Client: This site mixes exposed hydrophobic side chains with charged ones, so a binder must cover greasy surface without burying an unpaired charge. The target is an acylphosphatase-like domain-containing protein from Methanomicrobiales, and the binder is a nanobody.

Target: MKRVKIISKGYVQGVGYREHVRNATFRKNISGYVQYLESDDVEIIAEGQESDLRNFIKEINVSEYPIDVQDMNVTWQEPTGDLKKFEIIRGDKDQELFELIDVAVTRLCRVFENTSMNQEK

Starting nanobody: QVQLQESGGGLVQAGGSLRLSCTYSGQTENILFMGWFRQAPGKERETVATIFVGLNLTQYADAVKGRFTISRDNAKDTVYLEMNSLKPEDTAVYYCASRNMDGSGLRYTNWGQGTQVTVSS

Co-folded model of the target and the binder:
């Protein structure tokens, strides 16, 4: 059992990064949480086996539009054992709705653009 | 570049109505979203309403839902905010903003100068 605190920096708020982080825990028995900080950064606390945590760190260091992780500060800590599952800590309901729609529409528009370019070839 | 200009602000009594206008010009063909934002003295700027330009899909903050309507007139290159049943807590500077499909971090990067709305009791 190991614990890691991660601060992700870059274009990481309002871009679907929290969901990407949670999805990266899939099949990796990782507990913890992800949340927005007031500094425009994202904080991740994760506990699990060291090999799973190291793979998790690699998967969340992503640059796929609109997400762009430009820097990550990783600090290993003593595990607490108090974390049971991996959660997204959410904020204001209006801001969550605006983010959801903005990300969904943006991804849809990029899929259409890519499909049109492929058909021209 | 996109240029935005708001108009239609003013002083109105509680229960009254105002219509804000935002004319946009310049390189507007890549605009994906437009929105209205507001900032009251001593508060952080907040999203009021947004519109996805392609389908005129609209979203509203809970505090204004049912009272405010965002709309777009493509022939006039104008976005509107119709504000009804105004309350003193709606007093703020209102900003128009736009976001392109390729905007870094899904940020609204083009902003108007703002227009003052004051609602007296």
């Amino acid at each position: 059992m190991k614990r890691v605190k991660i601060i992700s920096k870059g274009y990481v708020q309002g871009v679907g990064y929290r969901e990407h982080v949670r999805n990266a825990t899939f099949r990796k028995n990782i507990s913890g949480y992800v949340q927005y900080l007031e500094s425009d950064d994202v904080e991740i606390i994760a506990e699990g086996q060291e090999s799973d945590l190291r793979n998790f760190i690699k998967e969340i260091n992503v640059s796929e539009y609109p997400i762009d992780v430009q820097d990550m500060n990783v600090t290993w800590q003593e595990p607490t054992g108090d974390l049971k599952k991996f959660e997204i800590i959410r904020g204001d309901k209006d801001q969550e709705l605006f983010e959801l729609i903005d990300v969904a529409v943006t991804r849809l528009c990029r899929v259409f653009e890519n499909t049109s370019m492929n058909q021209e070839k | 570049q996109v240029q935005l200009q708001e108009s239609g602000g003013g002083l109105v009594q509680a229960g009254g109505s105002l219509r804000l206008s935002c004319t946009y010009s310049g390189q507007t063909e890549n605009i994906l979203f437009m929105g209205w934002f507001r900032q009251a003295p001593g508060k952080e700027r907040e999203t009021v309403a947004t519109i996805f330009v392609g389908l005129n899909l609209t979203q509203y903050a809970d505090a204004v839902k049912g009272r405010f309507t965002i709309s777009r007139d493509n022939a006039k290159d104008t976005v509107y905010l119709e504000m009804n049943s105004l309350k003193p807590e709606d007093t703020a500077v209102y900003y128009c903003a736009s976001r392109n499909m390729d905007g870094s971090g899904l940020r609204y990067t083009n902003w108007g100068q703002g227009t003052q709305v004051t609602v007296s009791s």

Consultant: The structures and outcomes are all computed, so experiments might tell a different story. Numbering runs sequentially along each chain and follows no antibody scheme.

Client: Take the nanobody replacements Leu32→Glu, Phe52→Leu and Leu106→Tyr. Leu32 in CDR1 touches target Cys109, and Phe52 in CDR2 covers target Val105 and Cys109. Leu106 in CDR3 nestles among target Val15, Tyr65, Pro66, Asp102, Val103 and Thr106.

Consultant: The modelled interface deteriorates sharply, leaving no reliable binding arrangement. Tyrosine may overfill the leucine's pocket, though any of these replacements could contribute.

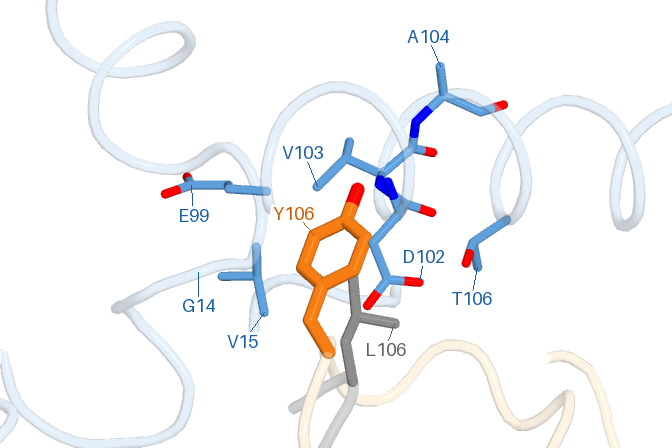
Leu106→Tyr overlaid on the earlier pose, with the old side chain gray, the new one orange, and target residues including Val15 and Val103 blue. In every panel, a dashed line is a polar contact in that particular model; only those that persist from model to model count as bonds in the text.

Client: What about Leu32→Ile with Leu57→Met? Leu32 meets target Cys109, while Leu57 in CDR2 grazes target Ile101.

Consultant: The pair is predicted to be harmless, but without a gain the starting design remains the reference, the best so far. Ile32 contacts target Val105 and Cys109, and Met57 skims target Ile101 and Val105. Both stay hydrophobic, which probably explains the similar result.

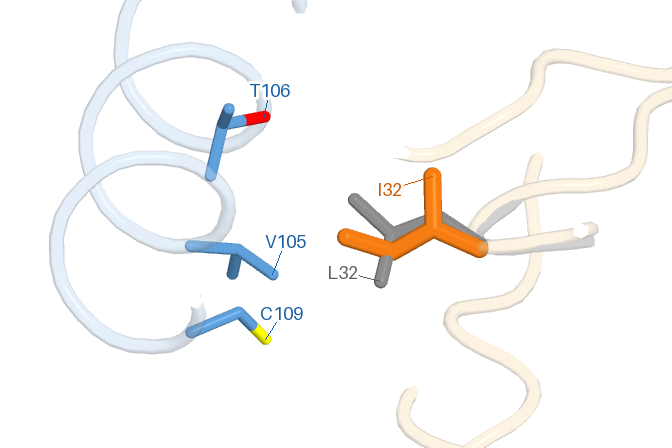
Leu32→Ile beside target Val105, Thr106 and Cys109.

Client: And Leu32→Arg with Gly103→Phe? Leu32 rests against target Cys109, and the backbone of Gly103 in CDR3 hydrogen-bonds to target Tyr65.

Consultant: This variant is predicted to bind far more weakly, and its placement is uncertain. Arginine's charge may suit the hydrophobic patch poorly, but the added ring could also interfere.

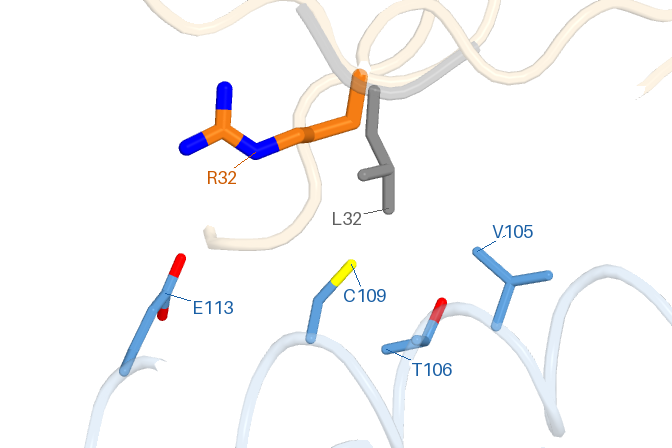
Leu32→Arg with target Val105, Cys109 and Glu113.

Client: Suppose CDR3 takes Gly103→Leu, Ser104→Leu and Leu106→Glu. The originals respectively bond to target Tyr65, touch target Tyr11 and fill the pocket by target Val15.

Consultant: The combination is predicted to be very harmful, and no dependable complex emerges. Burying a carboxylate near target Val15 and the acidic Asp102 is a likely cost.

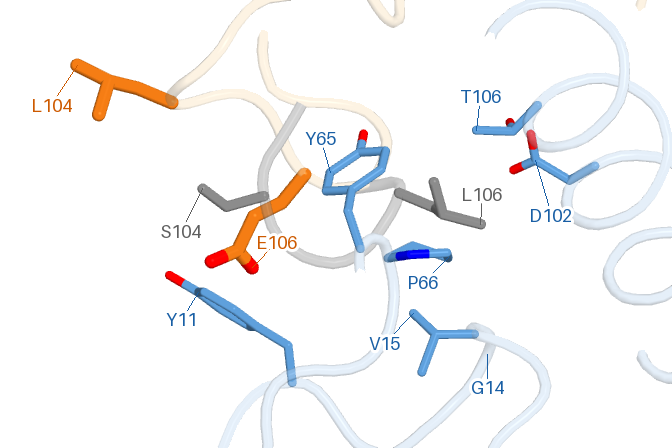
Leu106→Glu and Ser104→Leu overlaid on the earlier pose, with target Tyr11, Val15 and Asp102.

Client: How do Phe33→Asp, Asp102→Tyr and Gly105→Pro fare? Phe33 in CDR1 lies against target Asp102 and Val105. The binder's own Asp102 forms a salt bridge with target Arg110, and Gly105 brushes target Tyr11, Gln13, Val15 and Pro66.

Consultant: The modelled interface deteriorates severely, with no trustworthy contacts to inspect. Plausible causes include facing one acid with another, losing the salt bridge and constraining CDR3 at a flexible glycine.

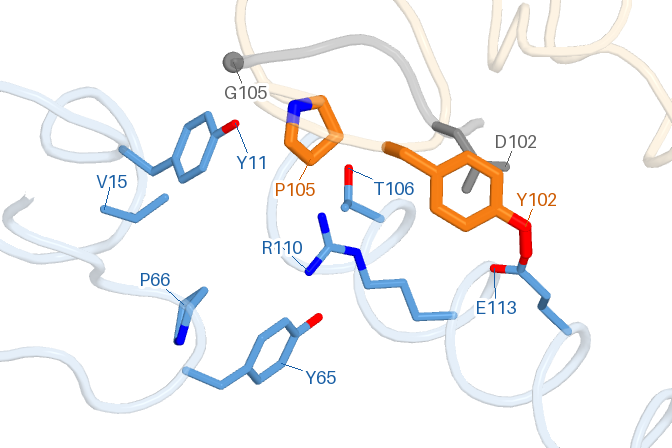
Binder Asp102→Tyr and Gly105→Pro with target Tyr11, Pro66 and Arg110.

Client: Consider Phe52→Tyr and Gly103→Ile, at the contacts with target Val105 and Cys109 and with target Tyr65, respectively.

Consultant: Predicted binding is about the same, so the reference stays. Tyr52 keeps the ring's contacts and Ile103 the backbone bond, although binder Asp62 stops resting against target Asp94. Position 103 apparently has room for a side chain.

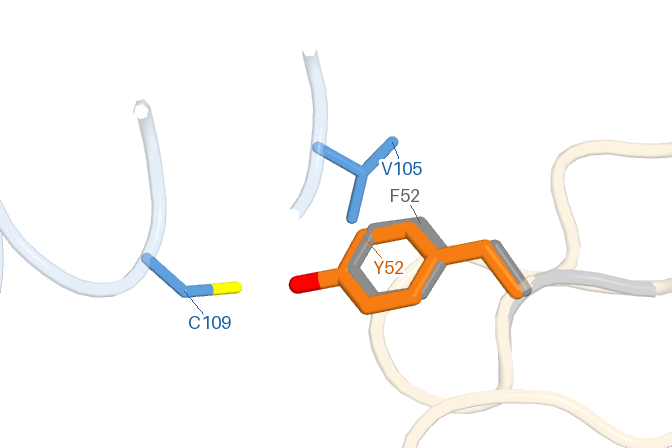
Phe52→Tyr beside target Val105 and Cys109.

Client: What happens with Met101→Leu and Arg107→His in CDR3? Met101 makes a backbone hydrogen bond to target Tyr65, and Arg107 lightly contacts target Tyr11 and Asp40.

Consultant: The nanobody is predicted to bind much more weakly and cannot be placed reliably. The old contacts don't readily explain this, since leucine offers the same backbone groups.

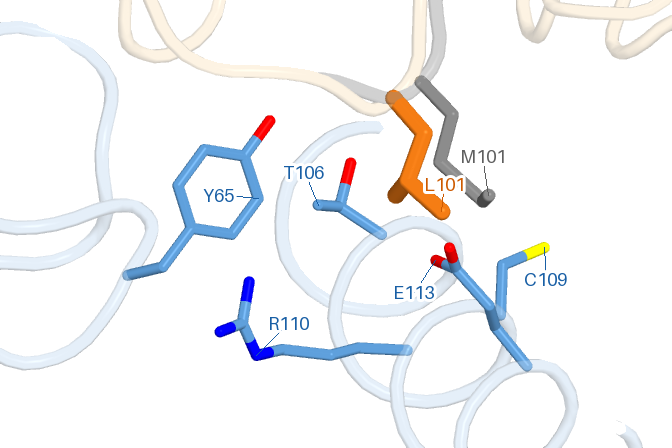
Met101→Leu with target Tyr65, Cys109 and Arg110.

Client: And Phe52→Asp with Leu106→Gln? Phe52 covers target Val105 and Cys109, while Leu106 occupies the pocket lined by target Val15 and Val103.

Consultant: Together they are predicted to be very harmful, giving no convincing complex. Glutamine's amide may find too few hydrogen-bond partners in that pocket, though the new charge at 52 could also matter.

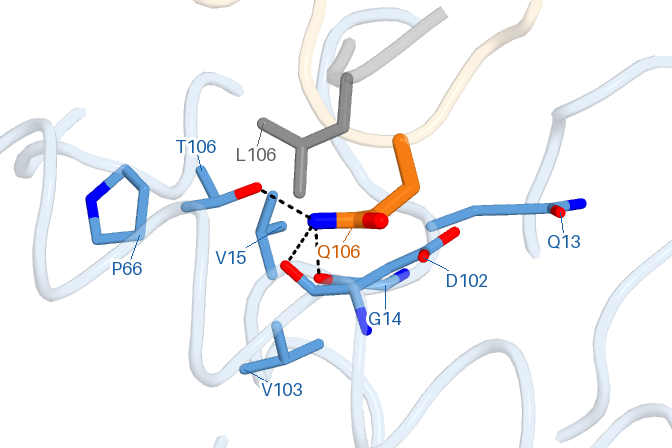
Leu106→Gln among target Val15, Pro66 and Val103.

Client: How about Phe33→Ser and Ser104→Ala? Phe33 touches target Asp102 and Val105, and Ser104 touches target Tyr11.

Consultant: The modelled interface holds roughly level, and the reference is unchanged. Ser33 has no lasting contact, while Ala104 still meets target Tyr11. Binder Phe52 trades target Cys109 for target Asp102, and binder Arg99 loses its hydrogen bond to target Thr106. The ring at 33 seems dispensable here, perhaps because Phe52 partly compensates.

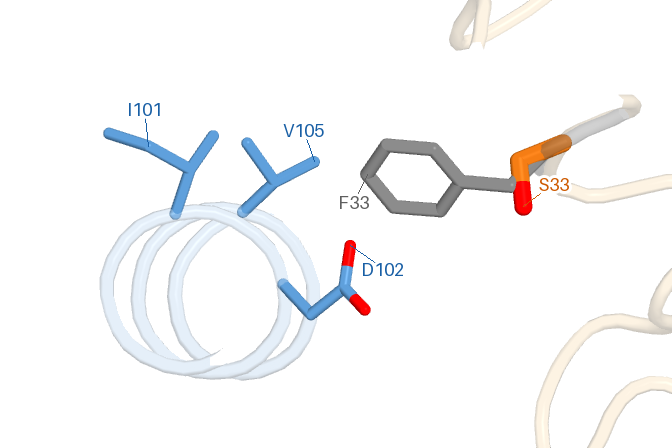
Phe33→Ser with target Ile101, Asp102 and Val105.

Client: What of Phe52→Asn, Asp102→Tyr and Leu106→Gly? These alter the contact with target Val105 and Cys109, the bridge to target Arg110, and the filling of the pocket by target Val15.

Consultant: A steep deterioration of the modelled interface follows, with no settled arrangement. Glycine would leave the pocket empty, and losing the salt bridge may compound that.

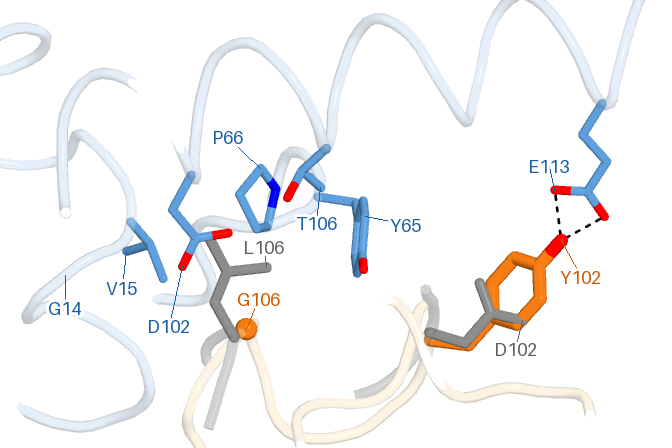
Binder Leu106→Gly and Asp102→Tyr with target Val15, Tyr65 and Glu113.

Client: Consider Phe33→His with Arg99→Lys. Phe33 meets target Asp102 and Val105, while Arg99 in CDR3 pairs with that same aspartate and hydrogen-bonds to target Thr106.

Consultant: This variant is predicted to bind far more weakly, and its contacts are uncertain. Lysine keeps the charge but may lack the reach and hydrogen-bond geometry to serve both partners. Histidine's share cannot be separated out.

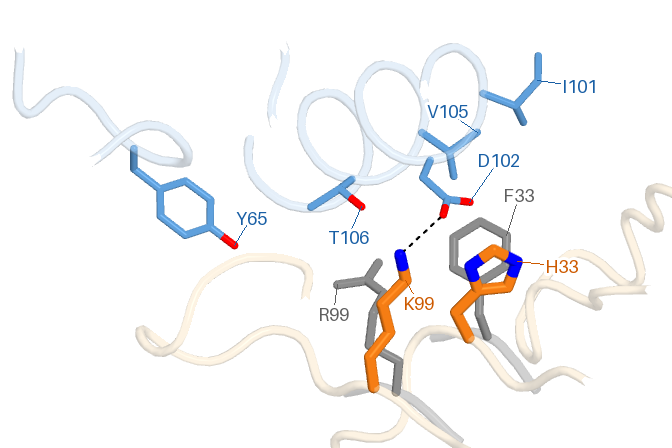
Phe33→His and Arg99→Lys with target Asp102, Val105 and Thr106.

Client: And Gly103→Ser with Ser104→Thr, where the binder meets target Tyr65 and Tyr11, respectively?

Consultant: The modelled interface improves, making this variant the reference. Ser103 retains the backbone bond to target Tyr65, and Thr104 lies against target Tyr11. The partners are unchanged, so the gain may come from a less floppy CDR3.

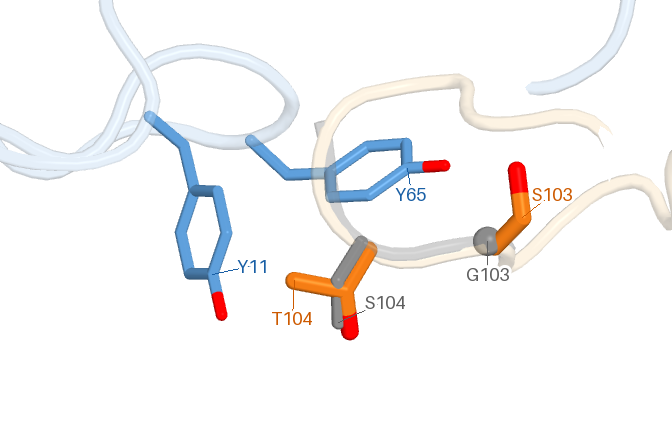
Gly103→Ser and Ser104→Thr with target Tyr11 and Tyr65.

Client: From there, what do Leu57→Tyr, Arg99→Pro and Arg107→Pro do? Leu57 grazes target Ile101, Arg99 engages target Asp102 and Thr106, and Arg107 now leans on target Tyr11.

Consultant: They are predicted to be very harmful, leaving no credible placement. Proline cannot replace Arg99's salt bridge, and the two prolines may distort CDR3.

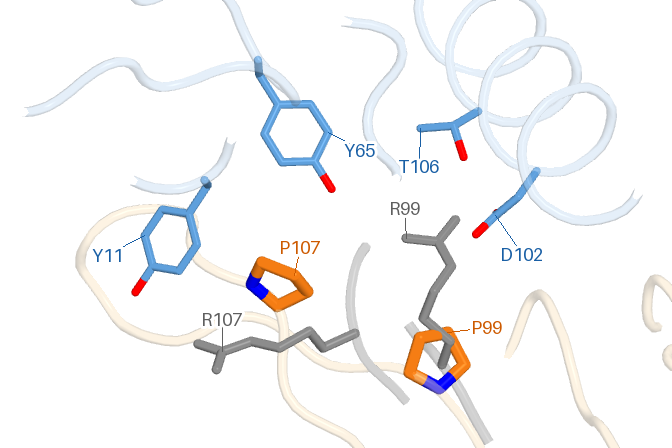
Arg99→Pro and Arg107→Pro overlaid on the earlier pose, with target Tyr11, Asp102 and Thr106.

Client: What about Gly54→Ala, Leu55→Phe and Thr104→Pro? The first two, in CDR2, have no persistent target contact, and Thr104 touches target Tyr11.

Consultant: The set is predicted to be helpful, and all three join the reference. Pro104 sits against target Tyr11, while Ala54 and Phe55 still lack steady partners. Proline may brace the loop and suit the aromatic ring, but its effect isn't isolated.

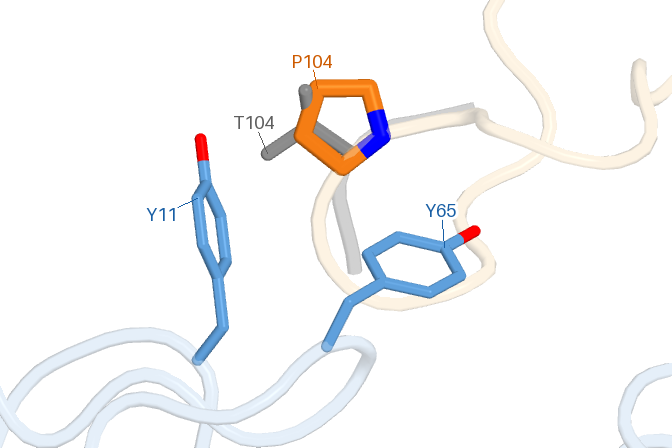
Thr104→Pro with target Tyr11 and Tyr65.

Client: And Phe52→Asn with Val53→Thr? Phe52 covers target Val105 and Cys109, while its CDR2 neighbour has no stable contact.

Consultant: The variant is predicted to bind more tightly and becomes the reference. Asn52 keeps only target Val105, and Thr53 stays unengaged. Binder Phe55 now reaches target Val105 and Leu108, while binder Gln59 releases target Ile101. A smaller residue at 52 may let Phe55 settle onto the helix. This suggests that the earlier Asn52 variant suffered from its other replacements, or from lacking Phe55.

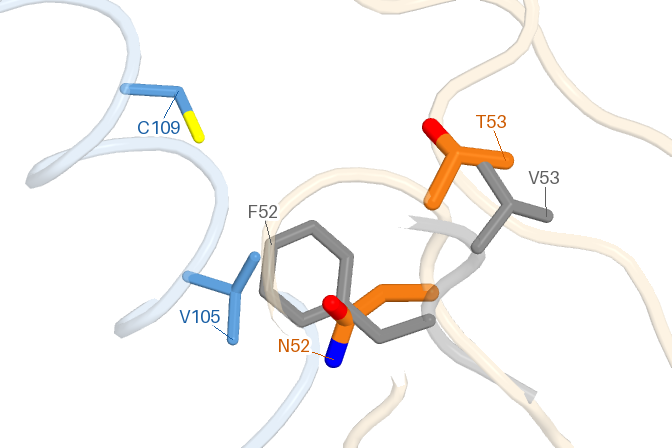
Phe52→Asn and Val53→Thr with target Val105 and Cys109.

Client: Which design comes out best overall?

Consultant: That reference, which is predicted to bind far more tightly than the start. It carries Phe52→Asn, Val53→Thr, Gly54→Ala, Leu55→Phe, Gly103→Ser and Ser104→Pro.

Final nanobody: QVQLQESGGGLVQAGGSLRLSCTYSGQTENILFMGWFRQAPGKERETVATINTAFNLTQYADAVKGRFTISRDNAKDTVYLEMNSLKPEDTAVYYCASRNMDSPGLRYTNWGQGTQVTVSS

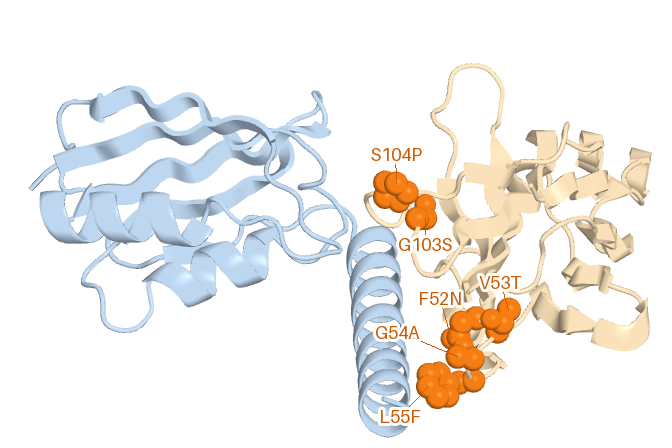
The final complex, with the target pale blue, the binder pale orange and side chains that differ from the start as orange spheres.

Client: So what does this target want from a binder?

Consultant: The predictions favor a CDR3 with leucine at 106 in the pocket by target Val15, and arginine at 99 pairing with target Asp102 and Thr106. Backbone bonds from binder Met101 and Ser103 hold target Tyr65, while binder Pro104 and Arg107 lie against target Tyr11.

They also favor mostly hydrophobic cover for the helical surface. Binder Leu32, Phe33 and Phe55 surround target Val105 alongside the smaller Asn52, though the ring at 33 appears optional. Binder Thr47, Thr50, Gln59 and Ala61 enclose target Phe98.

On the binder, they argue against charges at 32, 33 or 52, against polar, aromatic or missing side chains at 106, and against replacing Arg99, Met101, Asp102 or Arg107. Every variant combines replacements, so each single-position preference remains an inference.